# A nanobody against a bacterial putative pre-16S rRNA nuclease

The target, a putative pre-16S rRNA nuclease from bacteria: MSVETERTYLGIDYGSRRIGVAKSDPTGLIASALTTLEVRSWRQAIGRLRELIAEYAPRGVVVGYPLHASGEPSAKCEEVEHFIGKLSEVYDGPVYRMDERYSSEEAQQVIHAHGKKAGRDKKRIDRLAAVIILQRFLDERRQS

The starting nanobody, numbered sequentially along its chain: EVQLVESGGGLVQAGGSLRLSCVASGITISERLLAWYRQPPGNERDWVATILDGDLFYADSVKGRFTVSRDNAKNTLYLQMNSLEPEDTATYYCWDHAEKIWGQGTLVTVSS

Predicted complex (target, then binder):
């Protein structure tokens, strides 16, 4: 198929030690889990993401943006902005910020129920969060 | 037209087992975020279980007793319910996150 029909996006739930990653199908309609990256530094995070970017050649990378319910930036937003800045140095495509406040009630129930768990539950939750972030981005683009 | 159709509900005695099916049409269920919910009589819908590709999530009240799975060849999501208790009595629904579509539900009644 031509490049014009491939609309793969990557979705990112950023964290300093773990990064949840989702991908879209080639038509850009359905998000699915890809992996959780365990990292010790932002340099390692960017290195691992370069490999995924090279593999999937995404049209864009979507990063969750953790605003408070009030609309004010959380402390984590500064970490996300730093990450986006570093990602933009190695990825020439667009990077989108996706407001996390408007996740569906159903998806929030799953995340909330597991948000206190440790270990491998955290990695599964990271992947789930990445899928929710990316799917919402894809939904909004279908409407435009 | 996307549709989800649940089946397999019924009357079962406490300690028994049932397997619910959710057959999808208009979508391919592989790799999708799919879930089971239940609505006990007179109560709101409660989340039961979610499958996202190979990742499985369960509410604490059903963990160890219920297993969610999917059969891509049959385009069907399953909920295996073991060690059923009267509090599991509810109408069970499947749900697709991407399309925001619910099934019509299947009633499970657990008698003591």
């Amino acid at each position: 198929m031509s490049v014009e029909t491939e609309r793969t996006y990557l979705g990112i739930d950023y964290g300093s030690r773990r990064i949840g990653v989702a991908k879209s199908d080639p038509t850009g309609l359905i998000a699915s889990a890809l992996t959780t990256l365990e990292v010790r530094s932002w340099r390692q995070a960017i290195g691992r993401l370069r490999e995924l970017i090279a593999e999937y050649a995404p049209r864009g990378v979507v990063v969750g943006y953790p605003l408070h319910a009030s609309g004010e930036p959380s402390a984590k937003c500064e970490e996300v902005e730093h990450f986006i800045g570093k990602l933009s140095e190695v990825y020439d495509g667009p990077v989108y910020r996706m407001d996390e406040r408007y996740s569906s009630e159903e998806a929030q129930q799953v995340i909330h129920a597991h948000g206190k768990k440790a270990g491998r539950d955290k990695k599964r939750i990271d992947r789930l969060a990445a899928v929710i972030i990316l799917q919402r981005f894809l939904d909004e683009r279908r409407q435009s | 037209e996307v549709q989800l159709v649940e089946s397999g509900g019924g009357l079962v005695q406490a300690g028994g087992s049932l397997r619910l099916s959710c057959v999808a049409s208009g979508i391919t269920i592989s790799e999708r975020l799919l879930a089971w919910y239940r609505q006990p009589p007179g109560n709101e819908r409660d989340w039961v279980a979610t499958i996202l590709d190979g990742d499985l999530f369960y509410a604490d009240s059903v963990k160890g007793r219920f297993t969610v799975s999917r059969d891509n060849a049959k385009n069907t999501l399953y909920l295996q319910m073991n060690s059923l208790e009267p509090e599991d009595t509810a109408t069970y629904y499947c749900w697709d996150h991407a399309e925001k579509i619910w099934g019509q539900g299947t009633l499970v009644t657990v008698s003591s």

All structures here are predicted, and every effect on binding is a computational judgment of the modelled interface, not a measurement.

1. Mutating F to S at position 57, in the binder's CDR2, makes the modelled interaction weaker. F57 lies against the target's V110, H114, R124, I125 and L128, whereas the serine variant has no reliable placement. A small hydroxyl side chain probably cannot cover this broad, largely nonpolar surface. The starting design remains the incumbent.

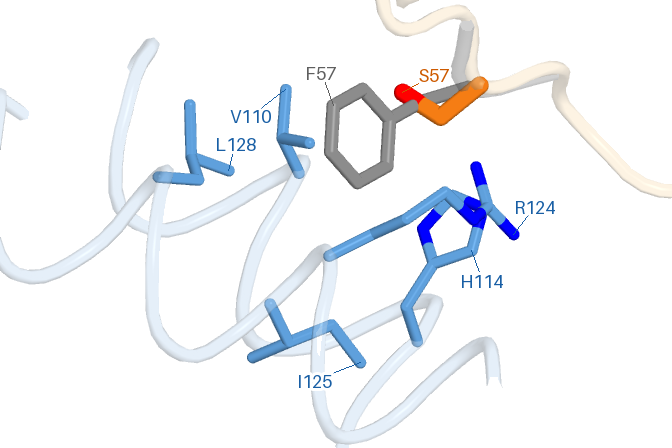
F to S at position 57, laid onto the earlier pose beside target V110, H114, R124, I125 and L128, with the old side chain gray, the new one orange and target residues blue. These views use one predicted model apiece and draw its polar contacts as dashes; a bond that most other predictions lack is treated as absent in the text.

2. Two CDR2 mutations, L to R at position 52 and L to Q at position 56, together rank lower and are dropped. In the incumbent, L52 rests on the target's A33, L128 and V131, and L56 makes a backbone hydrogen bond to target R124. The variant's pose is uncertain. A charge on that hydrophobic patch is a plausible cause, but the two effects cannot be separated.

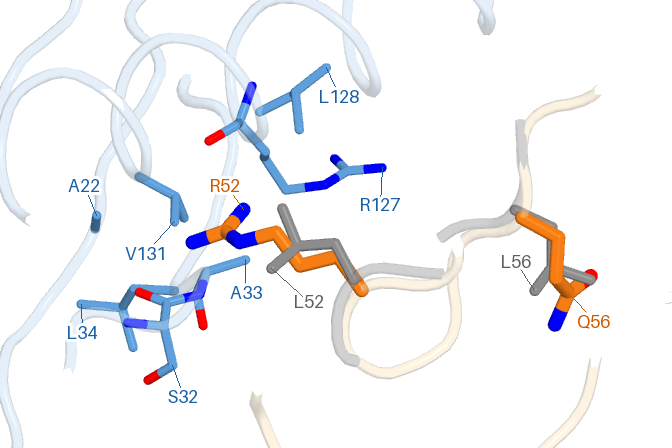
L to R at position 52 and L to Q at position 56, laid onto the earlier pose near target A33, R127, L128 and V131.

3. On its own, L to F at position 52 is expected to hurt. Phenylalanine keeps the nonpolar character that target A33, L128 and V131 seem to call for, yet the complex is no longer modelled with confidence. The site may prefer leucine's size and branched shape to a flat ring, and L52 stays.

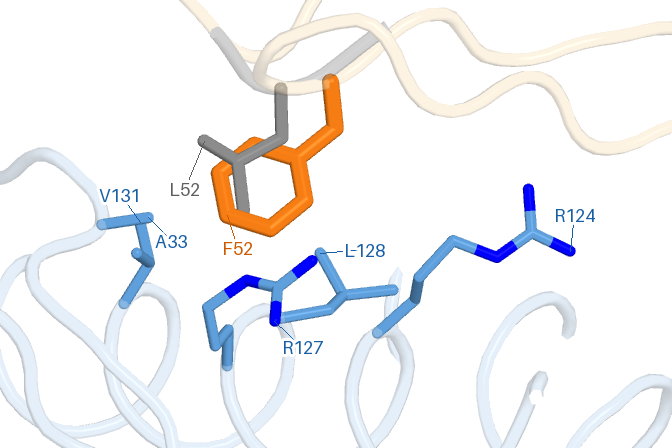
L to F at position 52, with target A33, R124, R127, L128 and V131.

4. In CDR3, E to S at position 99 brings a large predicted gain. E99 forms a salt bridge with target R142, while S99 has no lasting contact with the target, so the contacts do not explain the result. An exposed ion pair can be worth little, since water solvates both partners well. This variant becomes the incumbent.

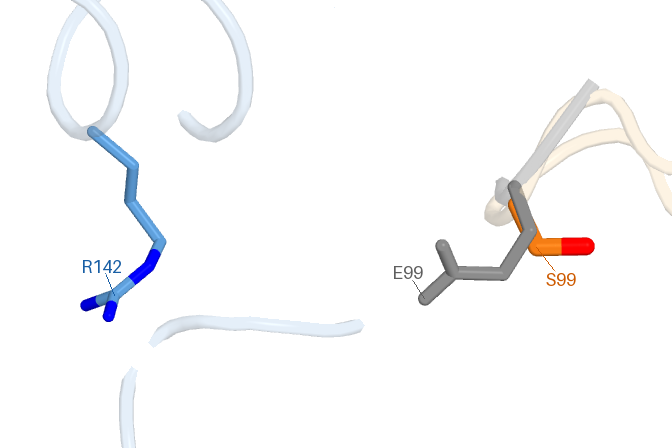
E to S at position 99, with target R142.

5. With G to D at position 54, in CDR2, the ranking is essentially unchanged. Neither residue stays in touch with the target, which may be why an added carboxylate is tolerated. The incumbent keeps G54.

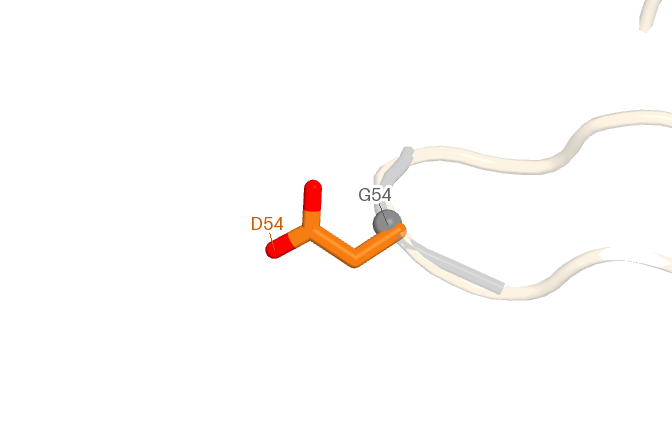
G to D at position 54, with no target residue close enough to be drawn.

6. The variant with L to Y at position 52 ranks far lower and is discarded. Leucine's fit against target A33, L128 and V131 gives way to an unreliable pose. Tyrosine brings a ring, as phenylalanine does, plus a hydroxyl that needs a partner, and this small nonpolar site appears ill suited to both.

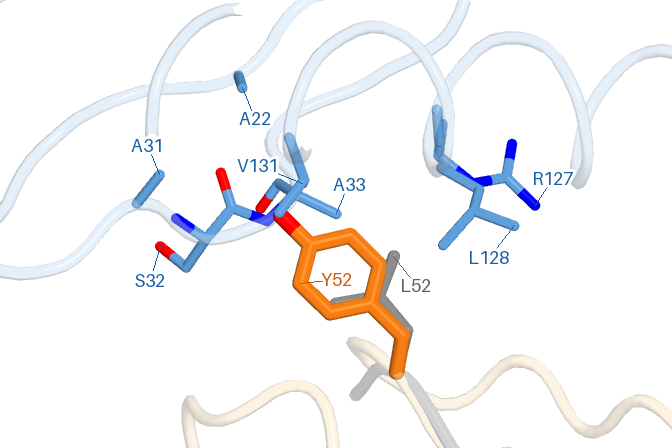
L to Y at position 52, laid onto the earlier pose near target A33, R127, L128 and V131.

7. After D to E at position 55, in CDR2, the modelled interaction gets much weaker. D55 leans on target R124 and forms a salt bridge with target R127, but the glutamate variant cannot be placed confidently. Since the charge is the same, the extra methylene may disturb the geometry of the ion pair or the loop. D55 is retained.

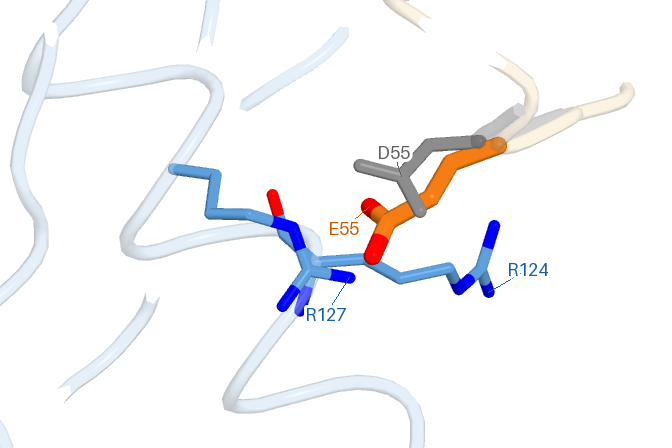
D to E at position 55, laid onto the earlier pose beside target R124 and R127.

8. Combining E to N at position 31, in CDR1, with A to N at position 98, in CDR3, gives a large predicted loss. Binder E31 has a salt bridge to target K23, and binder A98 only grazes target I30, Q135 and D139. The variant's pose is unresolved, and either the missing charge or the added polar bulk could be responsible. Neither mutation is kept.

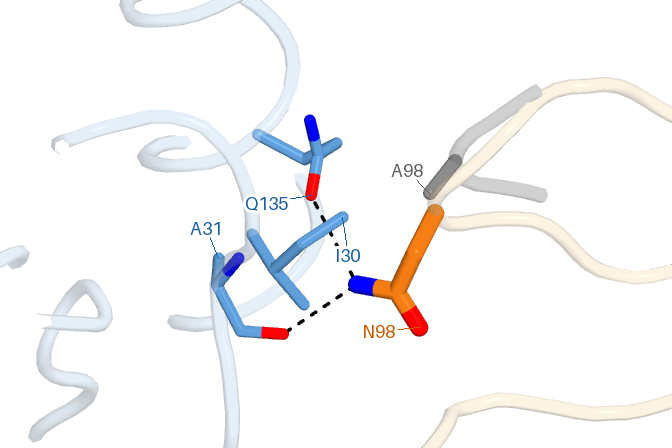
A to N at position 98, with target I30, A31 and Q135.

9. R to Y at position 32, in CDR1, is expected to hurt substantially. The binder's R32 lies against target I30, presumably through the hydrocarbon part of its side chain, and with tyrosine no dependable pose emerges. A rigid ring may be a poor substitute for a long, flexible chain with a charged tip. The incumbent stands.

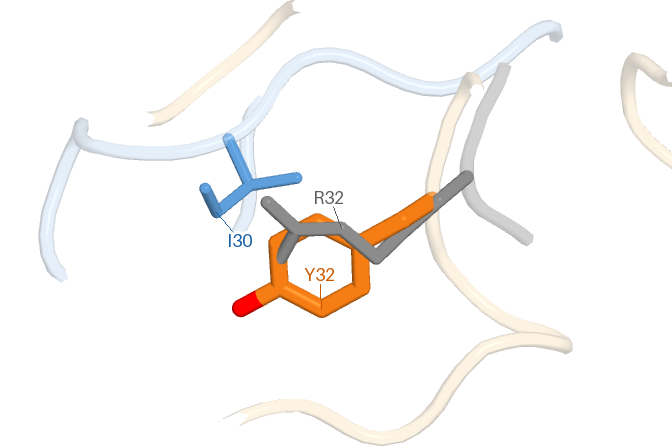
R to Y at position 32, with target I30.

10. Changing R to I at position 32 ranks far below the incumbent. Isoleucine might seem a natural partner for target I30, but the variant's placement is doubtful. Hydrophobicity alone is apparently not enough, and arginine's reach or charge may matter in a way this contact does not reveal. R32 stays.

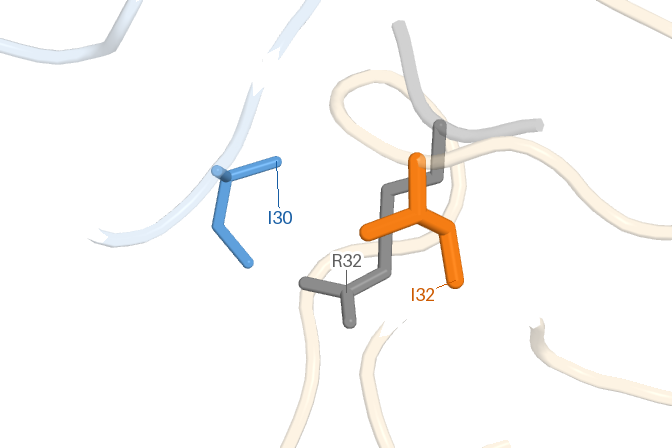
R to I at position 32, laid onto the earlier pose beside target I30.

11. A large predicted loss follows Y to R at position 58, in CDR2. In the incumbent, Y58 merely brushes target H114, and R58 makes no persistent target contact. So light a contact hardly accounts for the effect; the tyrosine may instead support the strand that carries binder F57. The mutation is rejected.

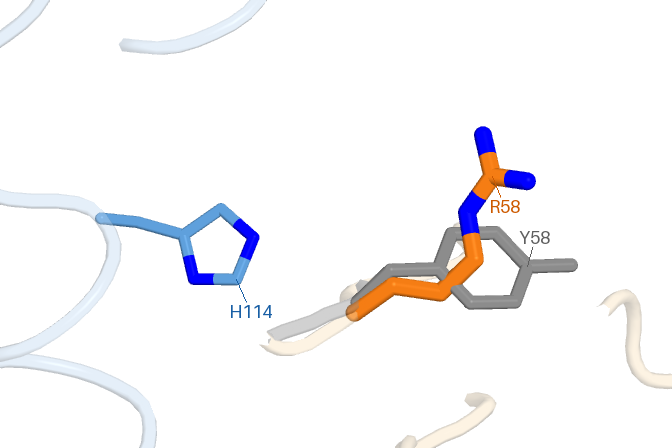
Y to R at position 58, with target H114.

12. Together, L to I at position 56 and F to D at position 57 make the modelled interaction far weaker. Position 56 loses its backbone hydrogen bond to target R124, and position 57 leaves target H114, R124, I125 and L128. D57 instead lies against target K116 and forms a salt bridge with it, but sits near the like-charged target D121, while binder K63 also comes close to K116. The new ion pair seems poor compensation, though the loss cannot be assigned to either mutation alone. Both are dropped.

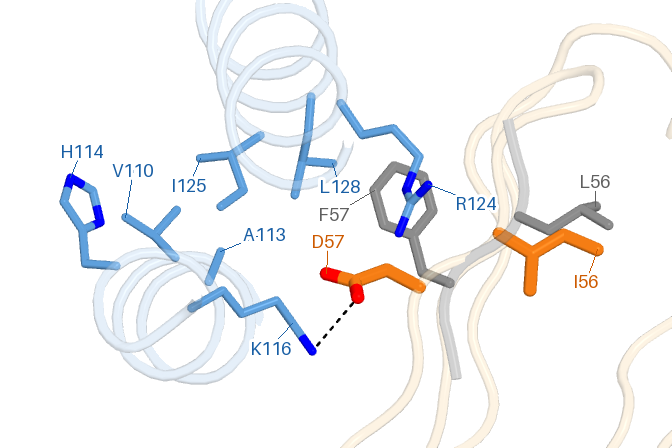
L to I at position 56 and F to D at position 57, with target H114, K116, R124, I125 and L128.

13. The pairing of F to H at position 57 with A to P at position 98 ranks much lower. The incumbent has F57 on target H114, R124, I125 and L128, and A98 just reaching target I30, Q135 and D139; the variant yields no trustworthy pose. Histidine is smaller and more polar than phenylalanine, and proline restricts the CDR3 backbone, so either could be at fault. The incumbent is unchanged.

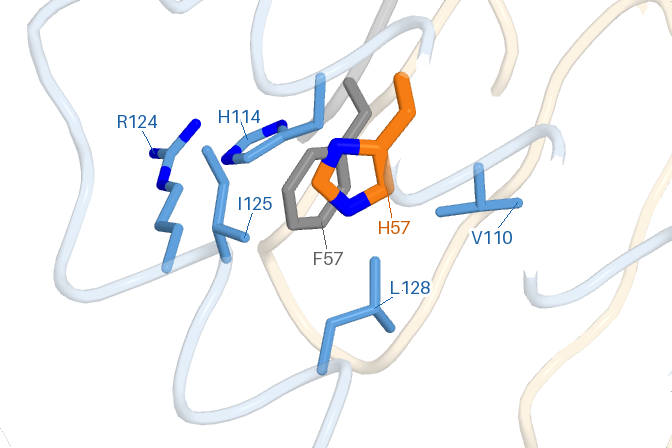
F to H at position 57, with target V110, H114, R124, I125 and L128.

14. With G to D at position 54 and H to L at position 97, the modelled interaction gets stronger. Position 54 remains clear of the target, while L97, in CDR3, packs against target I132 and Q135 as H97 does. Because the mutation at 54 is neutral alone in variant 5, the gain probably comes from leucine, a better nonpolar match for I132 than the polar imidazole. Both mutations pass into the new incumbent.

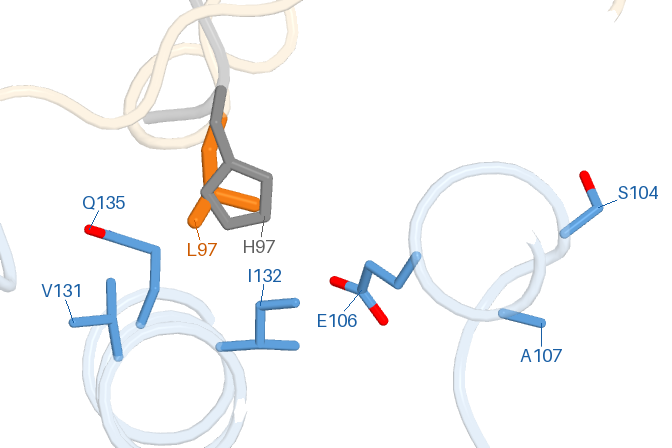
H to L at position 97, with nearby target residues including V131, I132 and Q135.

15. F to Y at position 57 produces a large predicted loss. F57 now sits on target R124, I125 and L128, and adding just a hydroxyl leaves the pose in doubt. The site may have neither room nor a hydrogen-bonding partner for it, which fits the losses in the other variants with polar residues here. F57 is kept.

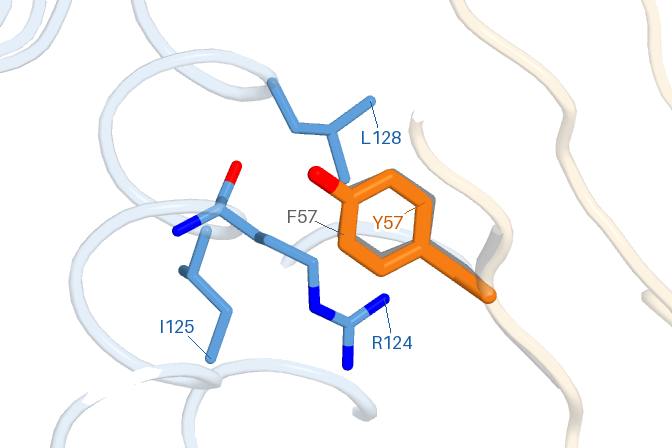
F to Y at position 57, laid onto the earlier pose beside target R124, I125 and L128.

16. D to G at position 53, in CDR2, is expected to help. D53 makes only glancing contact with target A33, and G53 has no steady contact, so no new interaction explains the gain. Glycine may ease the turn, or remove an unhelpful charge beside binder D54 and D55. The variant takes over as incumbent.

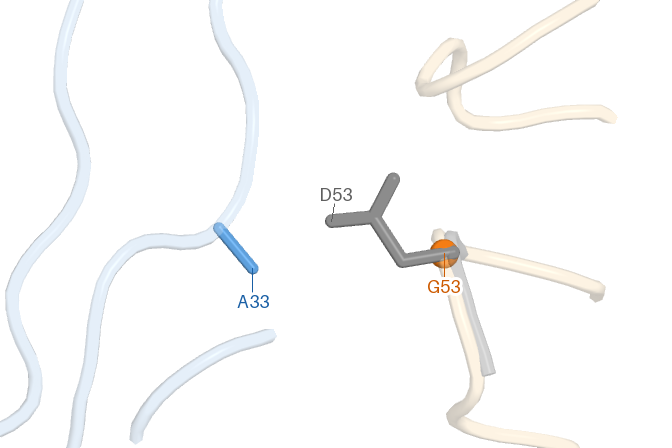
D to G at position 53, with target A33.

17. A variant carrying L to D at position 52 and D to G at position 54 ranks far lower. Where L52 packs against target A33, L128 and V131, D52 scarcely reaches them, and position 54 stays away from the target in both designs. Given the earlier neutral exchange at 54, the likelier cause is a short, charged side chain facing a hydrophobic patch. Neither mutation is carried forward.

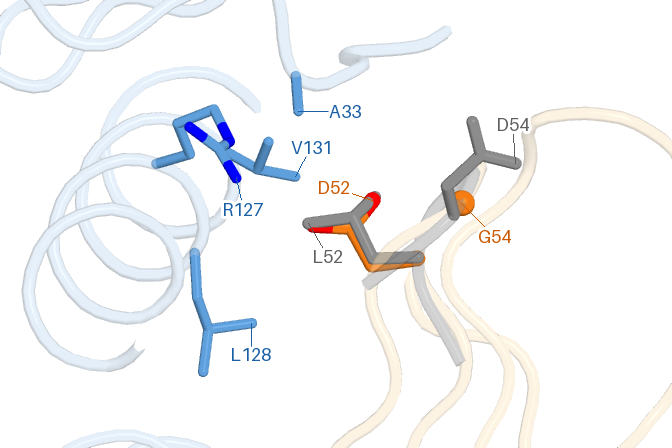
L to D at position 52 and D to G at position 54, with target A33, R127, L128 and V131.

18. R to W at position 32, combined with K to N at position 100 in CDR3, is expected to hurt greatly. The binder adopts a different pose, losing both the contact of R32 with target I30 and the salt bridge from K100 to target D139. Neither new residue engages the target steadily. Other replacements of R32 lose on their own, so the importance of K100 remains uncertain. The incumbent holds.

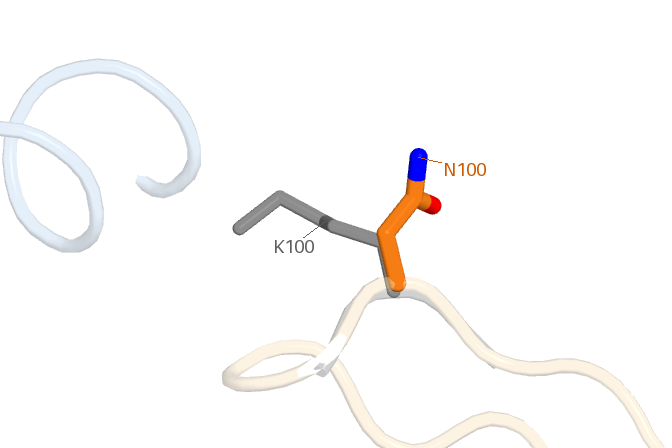
K to N at position 100, with the old binder laid onto the new pose and no target residue close enough to be drawn.

The best design overall is variant 16, which carries D to G at position 53, G to D at position 54, H to L at position 97 and E to S at position 99. It ranks far above the start, and its interface is predicted with confidence.

Its sequence is: EVQLVESGGGLVQAGGSLRLSCVASGITISERLLAWYRQPPGNERDWVATILGDDLFYADSVKGRFTVSRDNAKNTLYLQMNSLEPEDTATYYCWDLASKIWGQGTLVTVSS

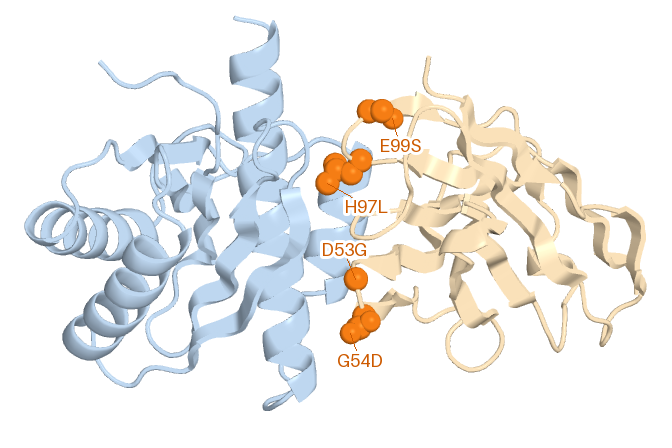
The whole final complex, with the target pale blue, the binder pale orange and the side chains that differ from the start shown as orange spheres.

The predictions favor a binder that covers the target's nonpolar helical surface at I125, L128, V131 and I132, along with A33 on a strand. On the binder, this calls for phenylalanine at 57 and leucine at 52 and 97, with L33 also resting on target L128. Around this core, the favored design has the short acid D55 paired with target R127, the backbone of L56 bonded to target R124, R32 against target I30, and K100 paired with target D139. Binder Y37, W47, T50, W95 and W102 extend the modelled interface over target E105, Q109 and H112, although no variant tests them.

The predictions also favor small, uncharged residues at binder positions 53 and 99, even at the cost of a salt bridge to target R142, and accept either glycine or aspartate at 54. They argue against rings or charges at 52, polar groups at 57, a longer acid at 55, arginine at 58, and aromatic or branched replacements for R32. At the closely fitted positions, even a conservative substitution can bring a large predicted loss.